Side-chain chemistry of a minibinder against an actinomycete protein

How can a helical binder grip a surface built largely from loops, where aromatic and aliphatic side chains lie among charges and exposed backbone? Covering nonpolar groups is generally favourable, but polar groups stripped of water need new partners. The target posing this problem is a large polyvalent protein associated domain-containing protein from Actinomycetes, possibly a single domain of it.

Target sequence: MPNTTPAEPHVQAVKYTVNCVPEDGFDSHVFALTVEYRGDGRWGVFRNPHCCLGTDGQWSWGYSWEGGDREPETDAEWDSYHKGREAWLNEHRFDEETALKLAKQAAPSVSVNGITASEALRRRNAAAGGGAR

Starting minibinder, 94 residues: SKDERKNEFKAQFYEQLKKEPINLEGLREVAEQMKAEGFLSLIIGWQALSALQEQLFQVKLDGGDPEKIKQLQEMIKEAEAFVAEQEEKEARRR

This is the structural model for those sequences.
């Protein structure tokens, strides 16, 4: 009886899109949020294209080490960089269920130039109707 | 100061993004100057990509000038390529 089984395949969902724009063909990915896997059971909630939600409810463009764009050079600088990055990640990552919930809560309020998804859709529908209505 | 210069370049970059018509050459010139000074970063790349995508959305909503759409699509591709390059660089930092 043969049965030395090779390692079973692993499947990991890595990205969800959360969007209030209906599937009417209006290409409005700028209102979409994505919920993206970042390893170790942690997910980020992202807005166009990589601004992420923090536990404080604020959108952040990312971790900003005090040395800026310069690469750390000393062991002390690398330690500061890594400690700061991990602290920042702890504030901007969630488990899957929480990330999805937060994304669903935030999506209706996403706006571009003061225009929400609902208003954009309303404008698009009016233009498509030819002003007859 | 260096921070003031960085903020000035960033402001110039976003001003180029707002121009009507968009000046692709001018935008590239500011980006190259920022790169030479070490001011062009992954975060700035994401912010530029976001602004370009929002401009493209607005142009489409306002009637869809085909030339502006084409220019914005080209600039978005350039920003995406830059972001991808910087993401690879950031990954190597680890």
């Amino acid at each position: 009886m043969p049965n030395t089984t090779p390692a079973e395949p692993h499947v990991q969902a890595v990205k969800y899109t959360v969007n209030c724009v209906p599937e009417d063909g209006f290409d409005s990915h700028v209102f979409a949020l994505t919920v993206e896997y970042r390893g170790d059971g942690r997910w980020g909630v992202f807005r166009n294209p990589h601004c992420c939600l923090g536990t404080d409810g604020q959108w952040s463009w990312g971790y900003s080490w005090e040395g800026g764009d310069r690469e750390p050079e000393t062991d002390a600088e690398w330690d500061s960089y890594h400690k700061g990055r991990e602290a920042w990640l702890n504030e901007h990552r969630f488990d899957e269920e929480t990330a999805l919930k937060l994304a669903k809560q935030a999506a209706p309020s996403v706006s571009v130039n003061g225009i929400t998804a609902s208003e954009a859709l309303r404008r698009r529908n009016a233009a498509a109707g030819g002003g007859a209505r | 100061s260096k921070d003031e210069r960085k903020n000035e370049f960033k402001a110039q970059f976003y001003e180029q993004l707002k121009k009507e018509p968009i000046n692709l050459e001018g935008l590239r010139e500011v980006a190259e100057q920022m790169k030479a000074e070490g001011f062009l970063s992954l975060i700035i790349g994401w912010q530029a990509l976001s602004a370009l995508q929002e401009q493209l959305f607005q142009v489409k909503l306002d009637g869809g000038d085909p030339e502006k759409i084409k220019q914005l699509q080209e600039m978005i591709k350039e920003a995406e390529a830059f972001v991808a390059e910087q993401e690879e660089k950031e990954a190597r930092r680890r």

All structures and binding outcomes here come from computed models of the complex, not from measurements. Substitutions are always in the binder, and each mutant is made from and compared with the current lead, initially the starting design.

1. Q: Is the I43V, F57I, E90Y, R93G mutant predicted to lose affinity? A: Yes, a great deal, and no reliable complex emerges. In the current lead, binder I43 rests on target W61 and G62, F57 covers a hydrophobic patch, E90 grazes target Y81, and R93 hydrogen-bonds to the target backbone at D69 and R70. With all these disturbed together, no single substitution can be blamed.

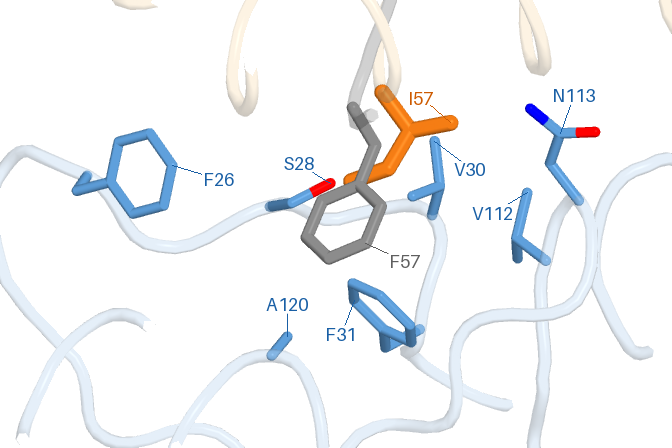
F57I, with the old side chain gray, the new one orange, and target residues including F26, V30, F31 and V112 blue. Each close-up shows one of several predicted models, with close polar atoms joined by dashes; the text counts only contacts that most of the models share.

2. Q: Is L61G expected to improve, impair or maintain binding? A: Likely impairs it severely. Binder L61 lies against target R123, and the mutant cannot be placed with confidence. Glycine removes the side chain and favours helices poorly, so lost packing, a looser helix 3 or both may be responsible.

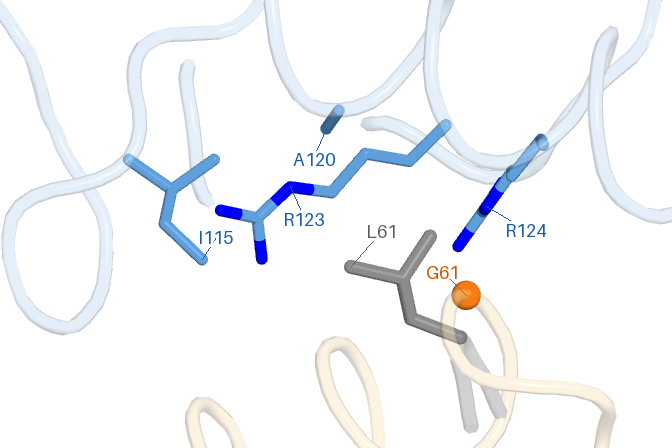
L61G beside target I115, A120, R123 and R124.

3. Q: Does W46N with E54V favour binding or disfavour it? A: Strongly disfavours it, by prediction, leaving no dependable pose. Binder W46 spans target P49, H50 and W61, while E54 meets target V112. Small, polar asparagine probably cannot replace the broad indole ring, though valine may contribute to the loss.

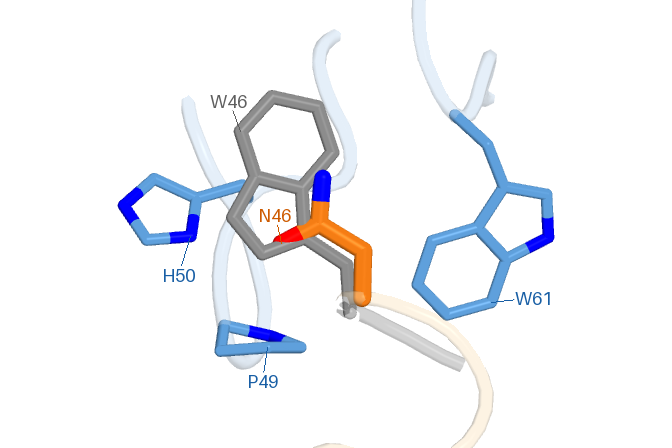
W46N beside target P49, H50 and W61.

4. Q: Would K6A be a step backward for this binder? A: No, predicted binding more or less stands still. Binder K6 forms a salt bridge with target D69, which alanine hardly reaches. That ion pair seems to add little, perhaps because water solvates both charges well. The current lead stays.

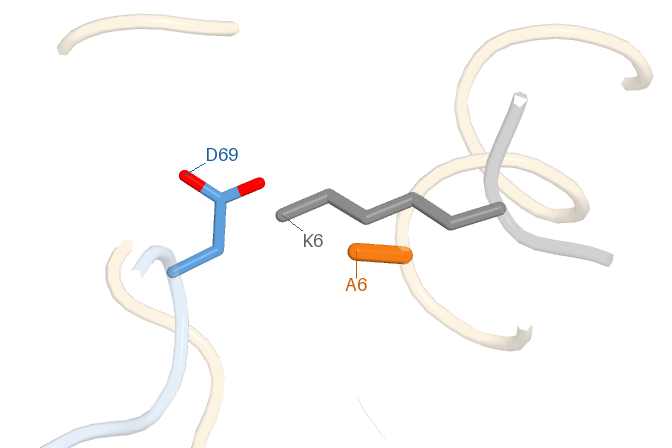
K6A beside target D69.

5. Q: Where does S50R, E54D, F57G, R93G belong: stronger binder, weaker binder or no change? A: A much weaker binder is predicted, with no trustworthy placement. The glycines remove binder F57's hydrophobic packing and R93's hydrogen-bonding side chain. Aspartate shortens the reach toward target V112, and arginine may crowd target P49 and W61. Any of these could matter.

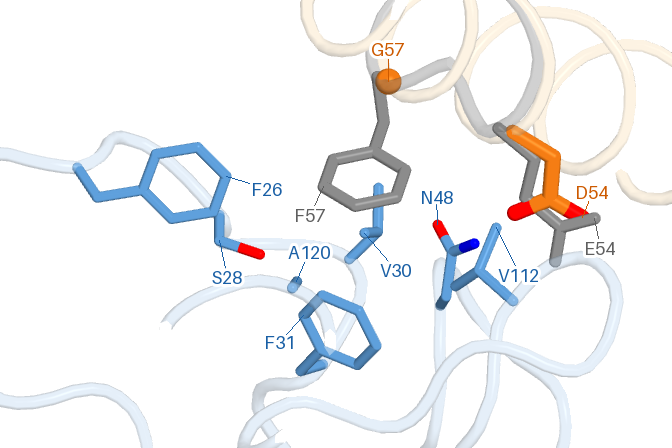
F57G and E54D, laid onto the earlier design's pose, near target F26, V30, F31 and V112.

6. Q: Does the W46L, L49S, S50T, E90D mutant lose affinity? A: Yes, predicted affinity is lost. Binder L46 still meets target H50 and W61, and T50 keeps target W61, but positions 46, 49 and 50 all let go of target P49. Binder D90 also loses a faint touch on target Y81. Uncovering the proline's nonpolar ring is a plausible cost.

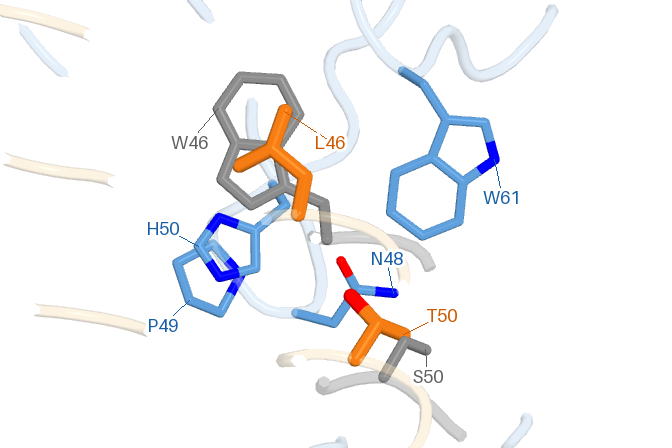
W46L and S50T beside target N48, P49, H50 and W61.

7. Q: Should S50I with E90L improve, impair or maintain modelled binding? A: Likely impairs it. The binder sits differently, and neither new side chain keeps a steady contact. Binder S50 fits against target P49 and W61, where branched isoleucine may be too bulky, but its effect cannot be separated from that of E90L.

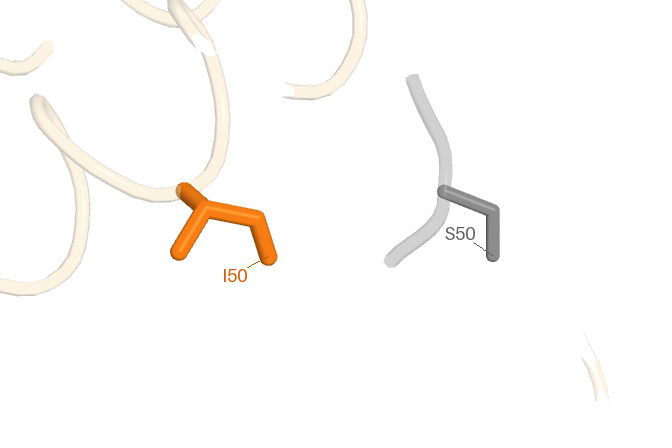
S50I, with the old binder laid onto the new pose and no target residue near enough to draw.

8. Q: Does S41R with E54M favour binding or disfavour it? A: The prediction disfavours it heavily and gives no convincing complex. In the current lead, binder S41 only brushes target D69, and E54 leans on target V112. Arginine and methionine look compatible with those partners, so the contacts do not explain this result.

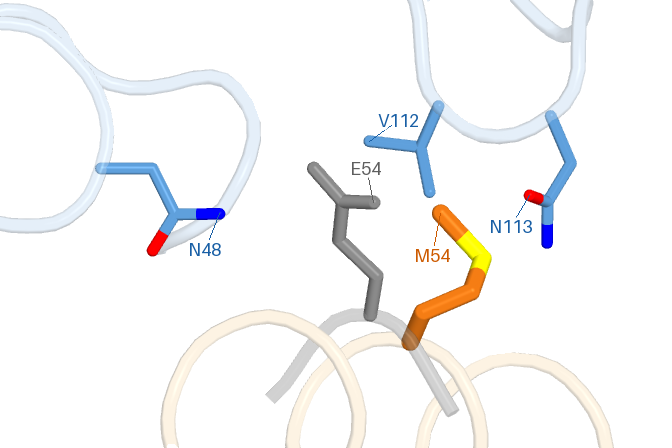
E54M, laid onto the earlier design's pose, near target N48, V112 and N113.

9. Q: Would S50H, E54Y, F57K and L61D together be a step backward? A: Yes, predicted binding worsens sharply, and the pose becomes uncertain. Charges replace binder F57 on the hydrophobic patch and L61 against target R123, while rings arrive at positions facing target W61 and V112. Burying lysine would probably be costly, although it is only one suspect.

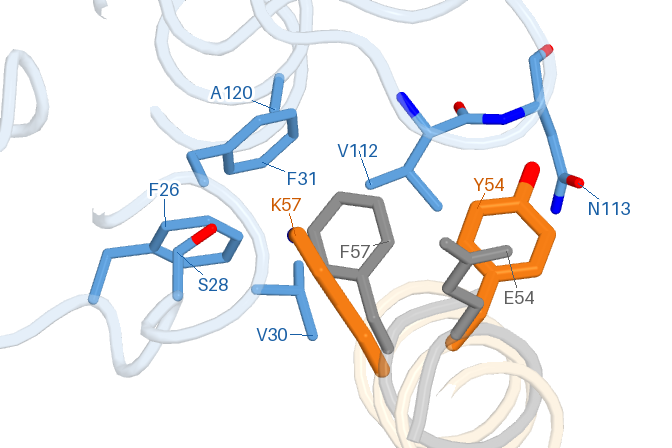
F57K and E54Y, laid onto the earlier design's pose, near target V30, F31, V112 and N113.

10. Q: Which bin fits F57H with K60Y: stronger binder, weaker binder or no change? A: Far weaker, by prediction, without a reliable pose. Binder F57 contacts target F26, V30, F31, V112 and A120, whereas K60 scarcely reaches target D27. Histidine keeps a ring but may be too polar for this patch; an effect of the tyrosine cannot be excluded.

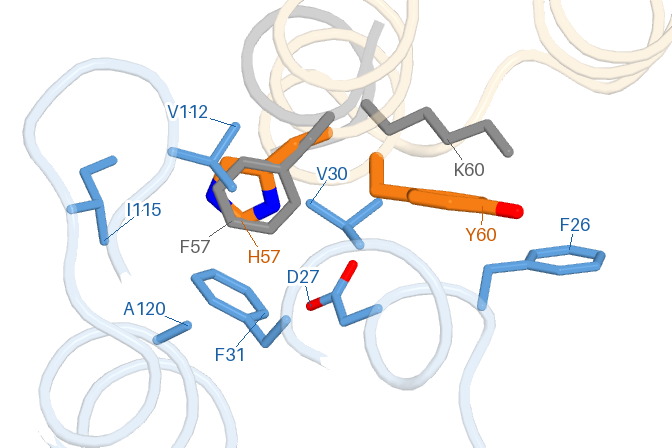
F57H and K60Y near target F26, D27, V30, F31 and V112.

11. Q: Does the F57V, R93F mutant lose affinity? A: Yes, computed affinity falls. Binder V57 retains target V30, F31 and V112 but misses F26 and A120. Binder F93 lies against target E71 and W78, without arginine's hydrogen bonds. Elsewhere, binder L61 picks up target F26, and Q58 loses its bond to target N113. The new packing apparently does not repay these losses.

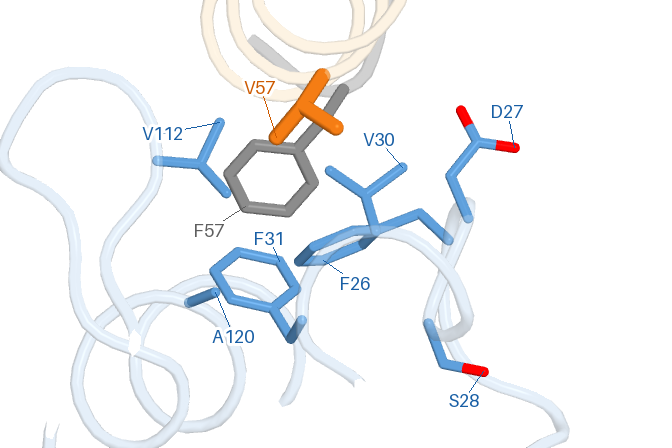
F57V among target F26, V30, F31, V112 and A120.

12. Q: Is L40P expected to improve, impair or maintain binding? A: Likely improves it greatly. Binder L40, in the loop before helix 3, has no steady partner, whereas proline rests on target G68. Helix 1 engages differently too: binder K6 and K10 pack against target W61, and Y14 hydrogen-bonds to target N113. Binder K6 gives up its salt bridge, and I43 its contact with target W61. Proline restricts the backbone and may settle the loop in a shape that suits this arrangement. This mutant becomes the current lead.

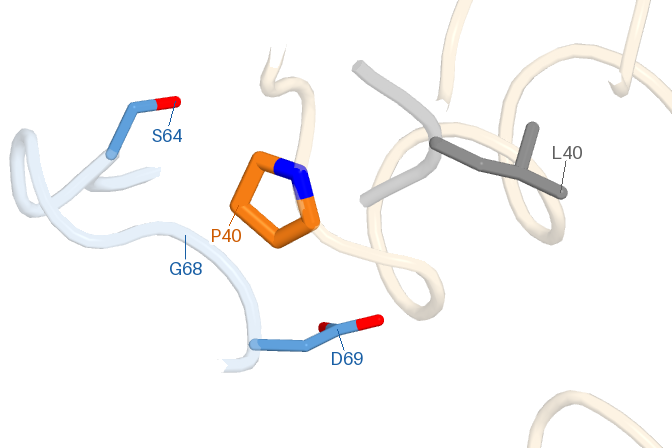
L40P, with the old binder laid onto the new pose, near target S64, G68 and D69.

13. Q: Would K6A with R94Q be a step backward? A: No, a predicted step forward. Binder R94 sits near target R85, a like charge; neutral glutamine keeps the packing and adds a hydrogen bond. Binder A6 still meets target W61 but loses lysine's bond to target S64. Binder K2 and D3 now bond to target S64 and S60, respectively, while P40, I43 and W46 shed some packing. Relief of repulsion is a plausible cause, though K6A alone was tested only in an earlier background. Both substitutions carry forward.

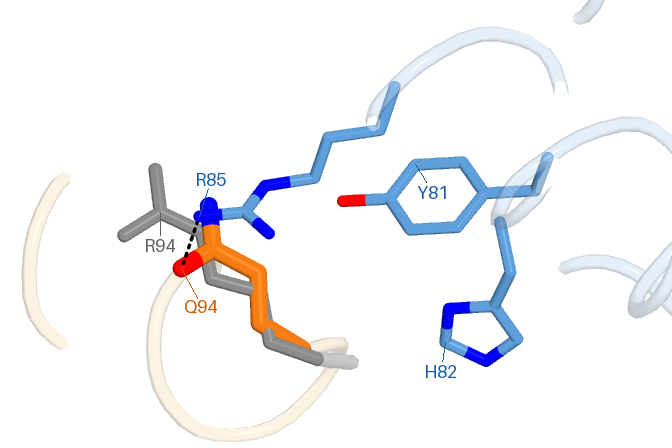
R94Q beside target Y81, H82 and R85.

14. Q: Does the set G38T, Q47V, Q53E, E54N favour binding or disfavour it? A: Favours it, in the model. Binder E53 hydrogen-bonds to target H29 and N48, which glutamine only skims. Binder N54 keeps target V112 and adds a backbone hydrogen bond with target N113. Binder V47 stays against target W61, T38 remains marginal, and I43 and F57 gain target S64 and I115, respectively. The carboxylate seems well matched to its hydrogen-bond donors, but credit belongs to the whole set, which enters the current lead.

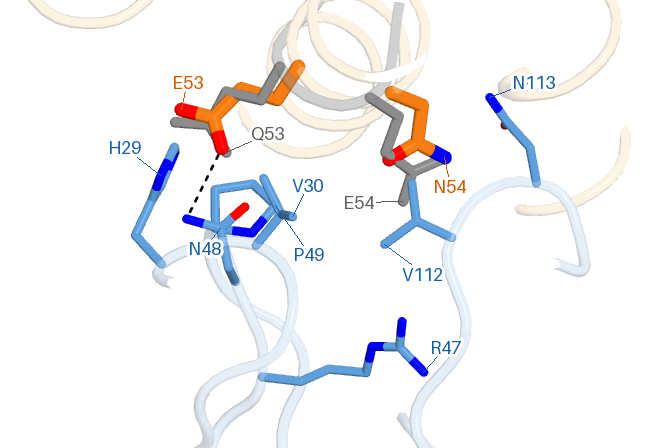
Q53E and E54N near target H29, N48, V112 and N113.

15. Q: Does K2E with I43H give a stronger binder, a weaker binder or no change? A: Essentially no predicted change. Binder E2 bonds to target S64 as lysine does, since a hydroxyl can donate or accept. Binder H43 trades packing on target W61 for hydrogen bonds to the backbone of target W61 and Y63, keeping G62 and S64. The exchange appears even, and neither substitution is kept.

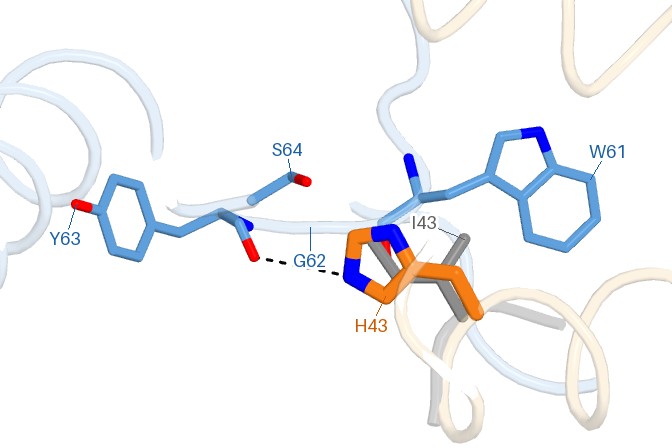
I43H beside target W61, G62, Y63 and S64.

16. Q: Does the N54W, Q94S mutant lose affinity? A: No, predicted affinity is about preserved. Binder W54 covers target V112 and N113 without the backbone hydrogen bond, and S94 leaves target R85, only grazing H82. Binder E53 also loses its bond to target N48, and F57 its contact with target I115. Tryptophan's broad surface may offset these losses. The current lead is unchanged.

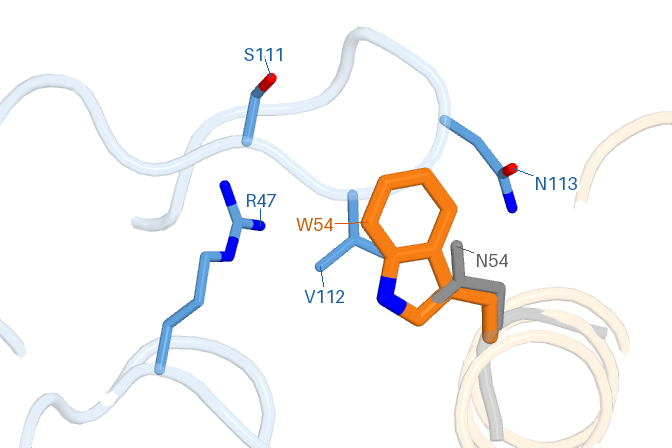
N54W beside target R47, S111, V112 and N113.

17. Q: Should K2R with V47K improve, impair or maintain modelled binding? A: Likely impairs it greatly. Binder K47 still touches target W61, but R2 loses the bond to target S64, and D3 loses its hold on target S60 and W61. A new salt bridge from binder K10 to target D69 does not appear to compensate. Either substitution may unseat the start of helix 1, and neither is kept.

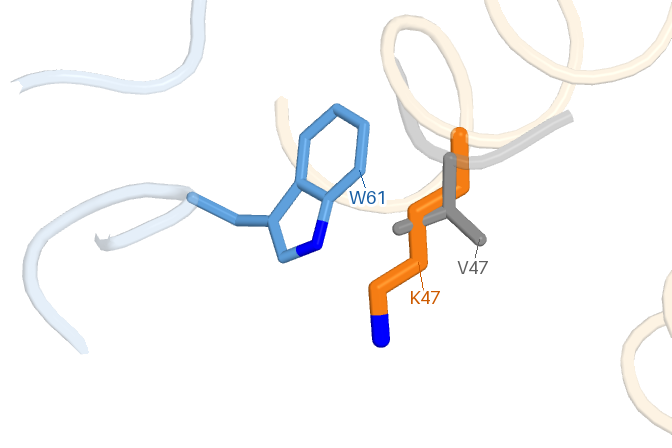
V47K beside target W61.

The best design overall is mutant 14, carrying K6A, G38T, L40P, Q47V, Q53E, E54N and R94Q. It is predicted to bind far better than the start, with a confidently modelled interface.

Final sequence: SKDERANEFKAQFYEQLKKEPINLEGLREVAEQMKAETFPSLIIGWVALSALENQLFQVKLDGGDPEKIKQLQEMIKEAEAFVAEQEEKEARRQ

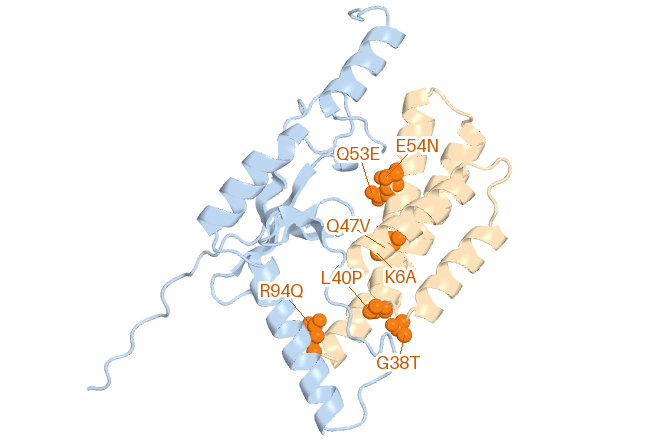
The whole final complex, with the target pale blue, the binder pale orange, and side chains that differ from the start as orange spheres.

What does this target want from a binder? The predictions favour a largely nonpolar face along helix 3: phenylalanine at binder position 57 for target V30, F31, V112, I115 and A120, leucine at 61 beside it, and tryptophan at 46 over target P49, H50 and W61. Binder V47, L49 and a small S50 complete the cover of target P49 and W61. Proline at 40 and leucine rather than glycine at 61 have the clearest support, because each is tested alone; the other preferences are inferred from combinations.

Around this face, the predictions favour matched polar partners: binder K2 and D3 for target S64 and S60, E53 for target H29 and N48, binder Y14, N54 and Q58 for target N113, R93 for the target's loop backbone, and a neutral residue at 94 beside target R85. Binder positions 2, 6, 43 and 54 tolerate some variety. The models suggest avoiding glycine at 61, smaller or polar replacements at 46 and 57, bulk at 50, positive charge at 94, and the pairings S41R with E54M and K2R with V47K.